Antibody variants against a ParE toxin

The target is the ParE toxin of the type II toxin-antitoxin system parDE, from Algoriphagus.

Target sequence: MEFVWTYNASEEYIQILEYLEKKWSLRVANKFVQDVDEKLELLLTNYYTFQKVEEKKVQKFLINKHITLFYLVEGKKIVLLHFWNNSQDPNKLSL

Starting antibody Fv, with each chain numbered sequentially: VH: QVQLQQSGAELVKPGASVKLSCKASGYENPMVTMNWVRQRPEQGLEWIGWIRTMDGATQYNEKFKGKATLTTDTSSSTAYMQLSRLTSEDSAVYFCARKDTPTQREYWGQGTLVTVSA VL: DIVMTQSPATLSVTPGDRVSLSCRASQSIDSGLHWYQQKSHESPRLLIKYAKILESGIPSRFSGSGSGSDFTLSINSVEPEDVGVYYCQNYDYRVQTFGAGTKLELK

Predicted structure:
Amino acid sequence: MEFVWTYNASEEYIQILEYLEKKWSLRVANKFVQDVDEKLELLLTNYYTFQKVEEKKVQKFLINKHITLFYLVEGKKIVLLHFWNNSQDPNKLSL
Amino acid sequence: QVQLQQSGAELVKPGASVKLSCKASGYENPMVTMNWVRQRPEQGLEWIGWIRTMDGATQYNEKFKGKATLTTDTSSSTAYMQLSRLTSEDSAVYFCARKDTPTQREYWGQGTLVTVSA
Amino acid sequence: DIVMTQSPATLSVTPGDRVSLSCRASQSIDSGLHWYQQKSHESPRLLIKYAKILESGIPSRFSGSGSGSDFTLSINSVEPEDVGVYYCQNYDYRVQTFGAGTKLELK
């Protein structure tokens, strides 16, 4: 089981990091990095639970109170689609 | 699966520059940083900096600003480090290390020995 | 800048010993600490990320603990192949700092 990063997810992750560092601090940005890594480890632990029912279906997973991860499972891959700021207009989300 | 192959040993004179390479093989990922680390003889590891392959963004250890310049060539999956104005203090093994952020999977090259001798 | 202080500088052990290696940060780094092993004439190898998470393929005899500024790498039963130098690293996405290392050797 491995993660595949889309360019959208990658760009959004970088934008969140840079925003957090600039507006708050490097420490806050690093906490976000750690939050993402911990949640991705949790997804790997749970992948058996989803692969049977949820193939190619967009799913979401709360990273923290501000950020939601959108992903899908395709075979042995977890494809990261978006890191979404929860305060944004949901109509701007393109899946 | 990912393997990093570094360029061969360098023997250079003080004041010269050298450009080291680190070629990745295996799968590609847009979220990659290539890190560079120096290890002088009988000493520990020193982080030099990283370059992010997706957008070319860099971060440098302040100690190496002006000494090291990091670049990438995405078409060949190769990262480069140029070291300028070499002195005997720059004689060391230089490692590259690829990090697949945020999963923190790391891949290390074999190191390149640089010897600066008058 | 953050200074990482490792102790002891050298640790002489017998196979089967339980050992602990210390790393102290000059200021709080939360859990932003990695542990590396470097065997003679080899590249460094990541052992533990974020103070406590064991990297895939690393033996379970290795473990990490701590947060803030005081961190410990433990080996609950040392094997002969564990000889080498162990580095801690303050990891953040901008600036990274290694400690000076602890040399683990056999008596």

Structures and outcomes here are computed rather than measured, so every verdict on binding is a prediction from a modeled interface score.

What happens with heavy P102E in CDR-H3 and light Y93R in CDR-L3?

Result: The variant ranks far lower, and its placement is uncertain. Heavy P102 had rested against target W5, Y13, V36, D37 and L40, while light Y93 met target L17, L26 and A29 and hydrogen-bonded to E21 and N30. Charges probably suit these largely nonpolar patches poorly, though neither mutation is tested alone.

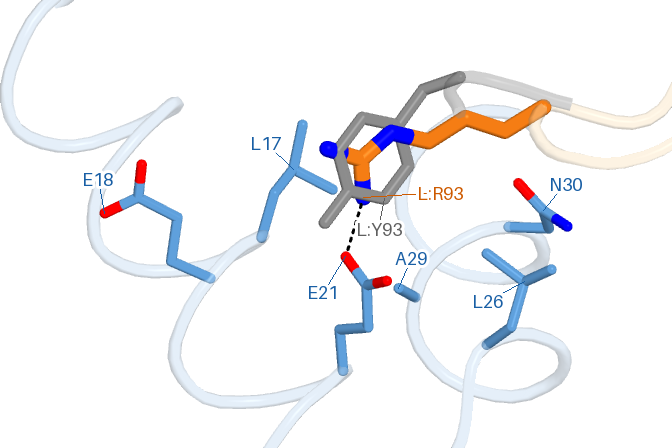
Light Y93R near target L17, E21 and L26, with the old side chain gray, the new one orange and target residues blue. These views use one predicted model apiece and draw its polar contacts as dashes; a bond that most other predictions lack is treated as absent in the text.

How does heavy M54F, in CDR-H2, fare?

Result: It is superior by the score and becomes the working design. Phenylalanine lies against the same target residues as methionine: Y7, S10, E11 and I14. Its rigid ring may cover this helical surface more fully.

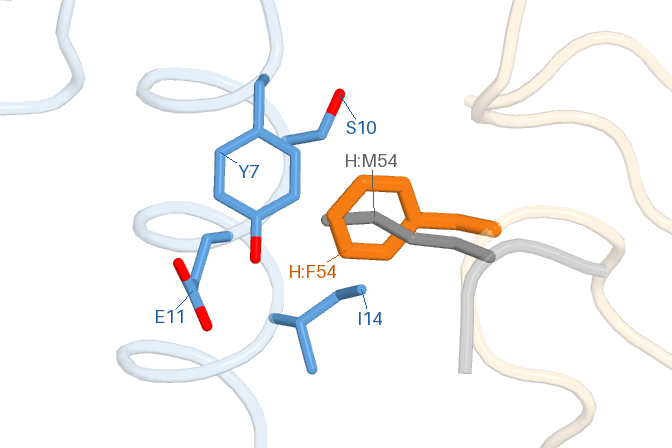
Heavy M54F with target Y7, S10, E11 and I14.

What follows from heavy D55S in CDR-H2 with heavy T101S in CDR-H3?

Result: The pair is far inferior by the score, with no reliable binding arrangement. Heavy D55 only grazed target I14, but heavy T101 touched target Y13 and made a backbone hydrogen bond to W5. Losing threonine's methyl group may loosen that fit, although either mutation could be responsible.

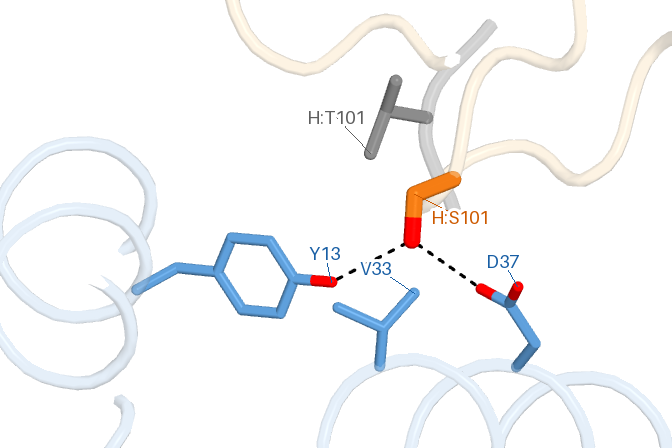
Heavy T101S with target Y13, V33 and D37.

And heavy T101E with light S28A in CDR-L1?

Result: This variant ranks far lower and cannot be placed with confidence. Light S28 merely brushed target R27, so the likelier cause is a long, charged glutamate where threonine fitted beside target W5 and Y13.

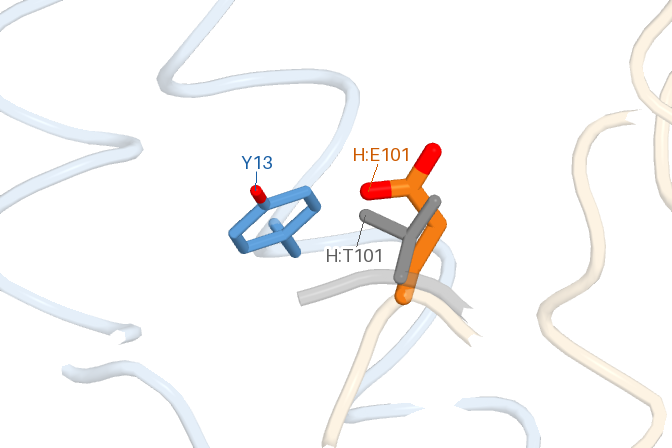
Heavy T101E near target Y13, with the variant laid onto the earlier design's pose.

How do heavy T103E in CDR-H3 and light Y50N in CDR-L2 compare?

Result: They rank lower. Heavy T103 lay against target F3 and L40 with a backbone hydrogen bond to D37; glutamate only skims these and may be repelled by target D37 and E41. Light N50 keeps the hydrogen bond to target D37 but loses the ring's packing against Q34 and D37.

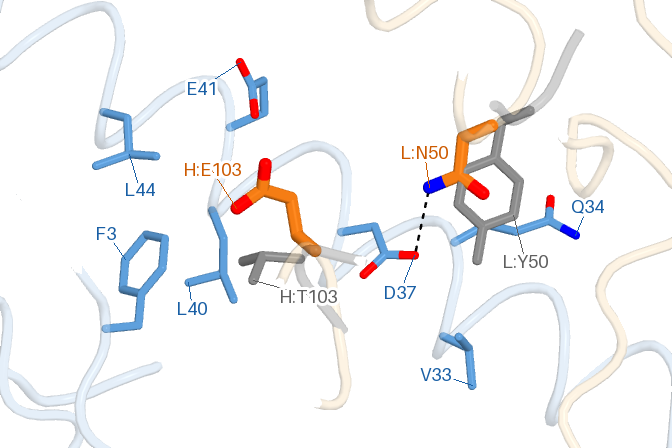
Heavy T103E and light Y50N with target F3, Q34, D37, L40 and E41.

What does light R94Y, in CDR-L3, do alone?

Result: The score puts it far lower. Arginine formed a salt bridge with target E21 and touched L26, whereas tyrosine keeps only L26. Light D92 and Y93 also lose target L26, suggesting that the loop sits less well in this setting.

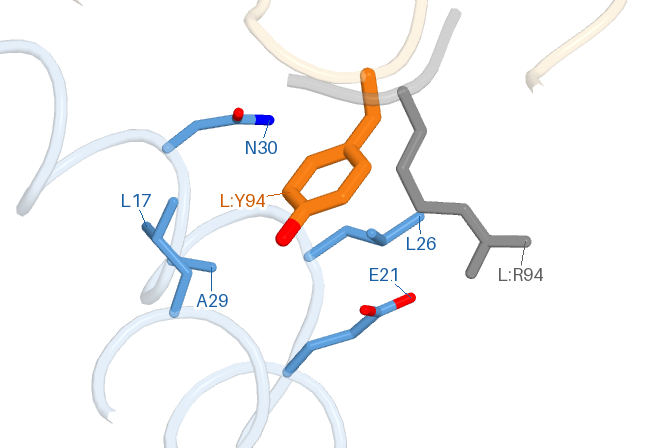
Light R94Y with target E21, L26 and N30.

What about heavy T103I with light D92N in CDR-L3?

Result: The pair ranks about level, and the working design stays. Isoleucine gives up threonine's contacts with target F3 and L40 and only brushes D37 and E41. Light N92 grazes target L26 and N30, where aspartate had rested against L26. The thinner contacts do not explain the tie.

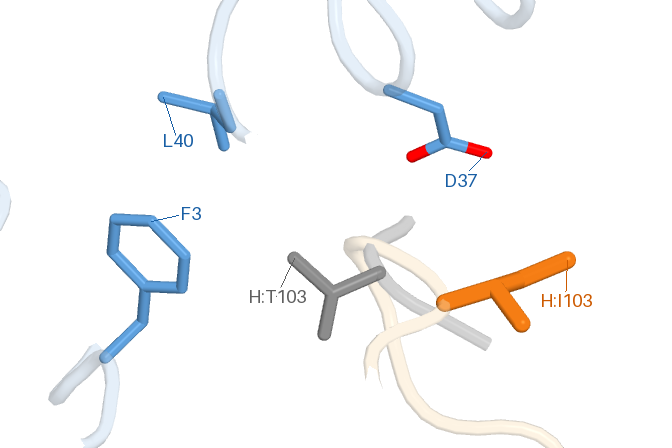
Heavy T103I with target F3, D37 and L40.

How does light D30Y in CDR-L1 fare with light D92K?

Result: The combination is far inferior by the score. Tyrosine lies against target R27 and K31 but forfeits aspartate's salt bridge to R27, and position 92 shifts from target L26 to N30. Removing acids and adding a lysine near this basic patch is probably unfavorable.

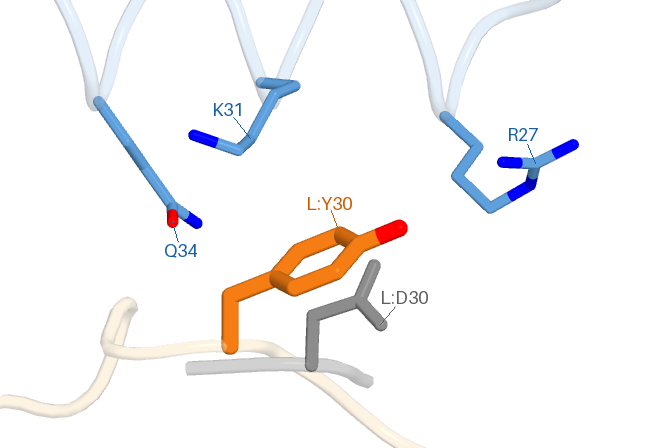
Light D30Y with target R27, K31 and Q34.

What happens with light D92R and light Y93V?

Result: They rank far lower, leaving the binding geometry unsettled. Light D92 had touched target L26, and light Y93 had covered target L17 and L26 with a backbone hydrogen bond to N30. Valine may be too short, arginine may repel target R27, or both.

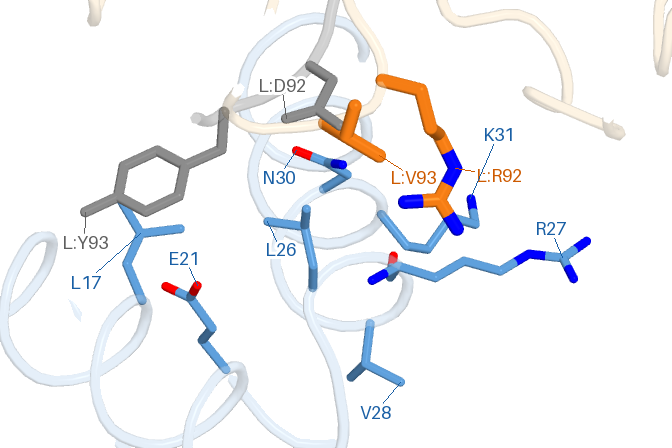
Light D92R and Y93V near target L17, L26, R27 and N30, with the variant laid onto the earlier design's pose.

How does heavy T103L fare together with light R94Y?

Result: The pair ranks higher, and both mutations join the working design. Leucine keeps threonine's contacts and adds packing against target D37 and E41. Light Y94 replaces the salt bridge to target E21 with a hydrogen bond and lies against L26, A29 and N30. Since R94Y alone ranked far lower, leucine makes the difference here, perhaps by seating the antibody so that tyrosine fits.

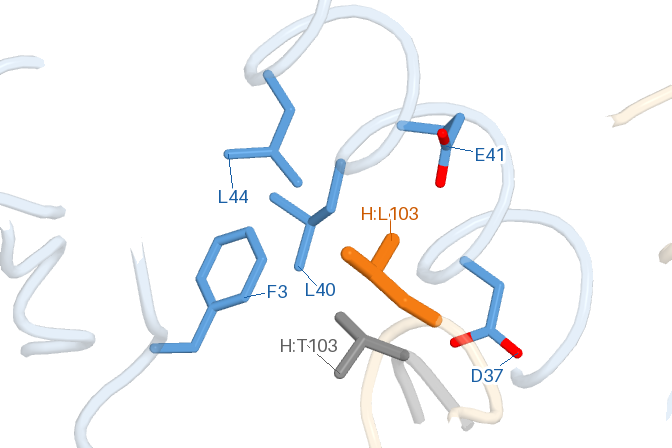
Heavy T103L with target F3, D37, L40 and E41.

What does light E55V, in CDR-L2, change?

Result: The score is essentially unchanged, and the mutation is not kept. Neither side chain steadily contacts the target, and light I53 losing target E41 appears to matter little.

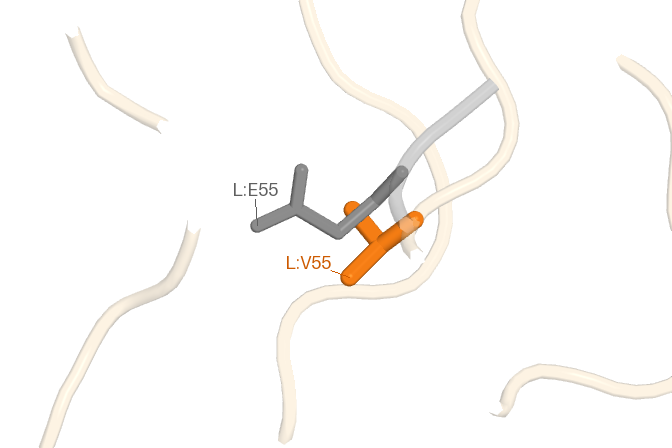
Light E55V, with no target residue close enough to draw.

What about heavy M31A, in CDR-H1?

Result: It is inferior by the score. Methionine reached target W5, S10, Y13 and I14, while alanine reaches only Y13. Heavy T101 also loses target W5 and Y13, so the long nonpolar side chain probably both fills this patch and supports CDR-H3.

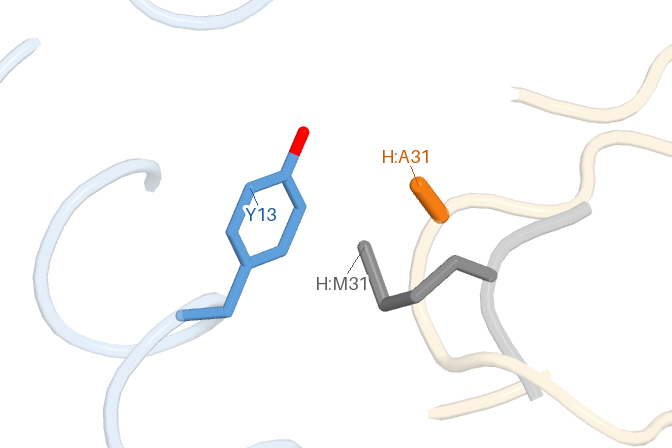
Heavy M31A near target Y13, with the old binder laid onto the new pose.

How does heavy P102H compare?

Result: It ranks far lower, with no dependable model of the complex. Proline had nestled against target F3, W5 and L40. Histidine is larger and more polar, and lacks the backbone constraint that may shape this loop.

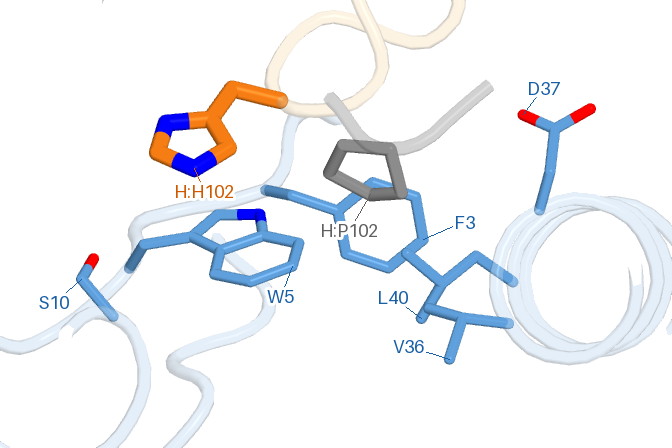
Heavy P102H with target F3, W5 and L40.

What follows from heavy E28D in CDR-H1 with light V95P in CDR-L3?

Result: The variant is superior by the score and becomes the working design. Neither position steadily touches the target, before or after. Elsewhere, heavy R52 gains a salt bridge to target E18, heavy Q104 meets V33, and light Y91 makes a backbone hydrogen bond to N30. Heavy L103 loses target L40, and light Y50 loses D37. Altered loop shape could explain this, but neither mutation can be credited alone.

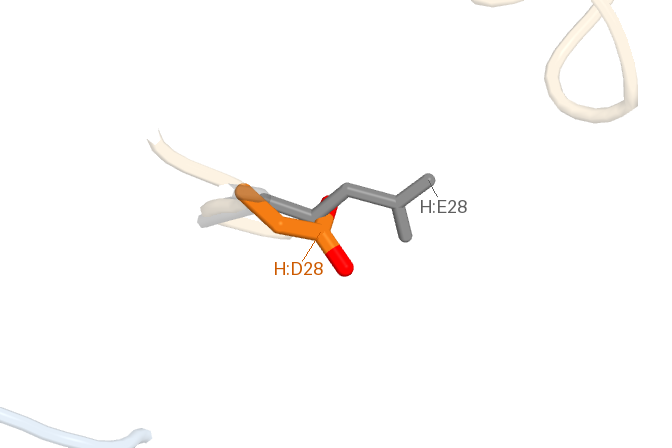
Heavy E28D, with no target residue close enough to draw.

How do heavy F54H and heavy P102I fare?

Result: They rank far lower, and the antibody shifts on the target. Histidine merely skims target I14 and E18, abandoning phenylalanine's hold on Y7, S10 and E11. Isoleucine meets target W5, S10 and Y13 in place of proline's F3, W5 and L40, while heavy P30 and M31 lose W5. Nonpolar character alone may not replace proline's shape, though histidine could also be at fault.

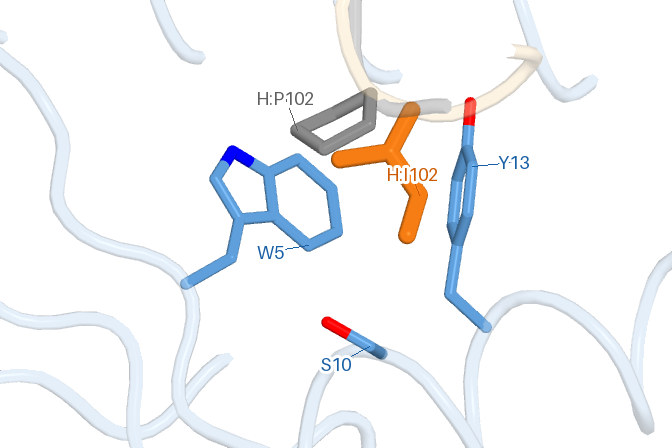
Heavy P102I near target W5, S10 and Y13, with the old binder laid onto the new pose.

What happens with light D92R and light Y94L?

Result: The pair is far inferior by the score, and its position on the target is unclear. Light D92 had rested against target R27 and hydrogen-bonded to N30, while light Y94 touched target L26. Repulsion between arginines is plausible, but leucine's share is unknown.

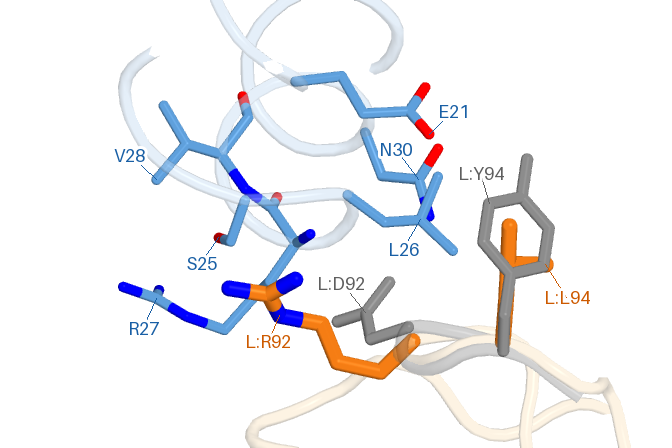
Light D92R and Y94L near target L26, R27 and N30, with the variant laid onto the earlier design's pose.

The best design overall carries heavy E28D, M54F and T103L with light R94Y and V95P. It ranks far higher than the start, and its predicted interface is confident.

Final sequence: VH: QVQLQQSGAELVKPGASVKLSCKASGYDNPMVTMNWVRQRPEQGLEWIGWIRTFDGATQYNEKFKGKATLTTDTSSSTAYMQLSRLTSEDSAVYFCARKDTPLQREYWGQGTLVTVSA VL: DIVMTQSPATLSVTPGDRVSLSCRASQSIDSGLHWYQQKSHESPRLLIKYAKILESGIPSRFSGSGSGSDFTLSINSVEPEDVGVYYCQNYDYYPQTFGAGTKLELK

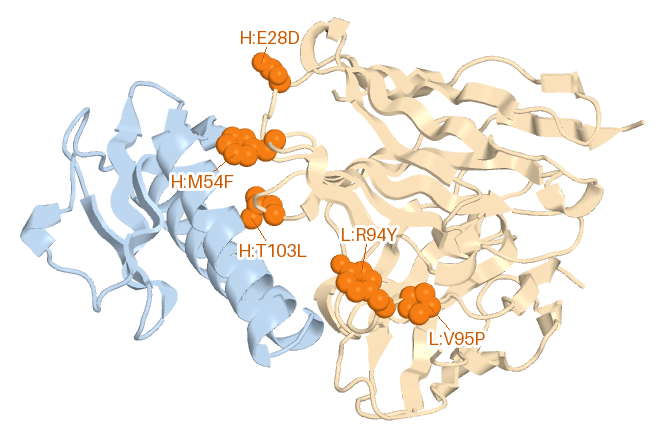
The final complex, with the target pale blue, the binder pale orange and side chains that differ from the start as orange spheres.

The predictions favor close nonpolar packing over target F3, W5, Y7, Y13, I14 and L40. That means a long side chain such as methionine at heavy 31, phenylalanine at heavy 54, threonine at heavy 101, proline at heavy 102 and leucine at heavy 103. Around this core, they favor charge matching: heavy R52 opposite target E18, light D30 opposite target R27, and an acidic or neutral residue at light 92 near target N30. Tyrosine at light 94, against target L26, is favored only alongside heavy L103.

The predictions argue against shrinking heavy M31 or replacing heavy P102. On the less certain evidence of paired mutations, they also disfavor acids at heavy 101 to 103, positive charge at light 92 and replacing light Y93.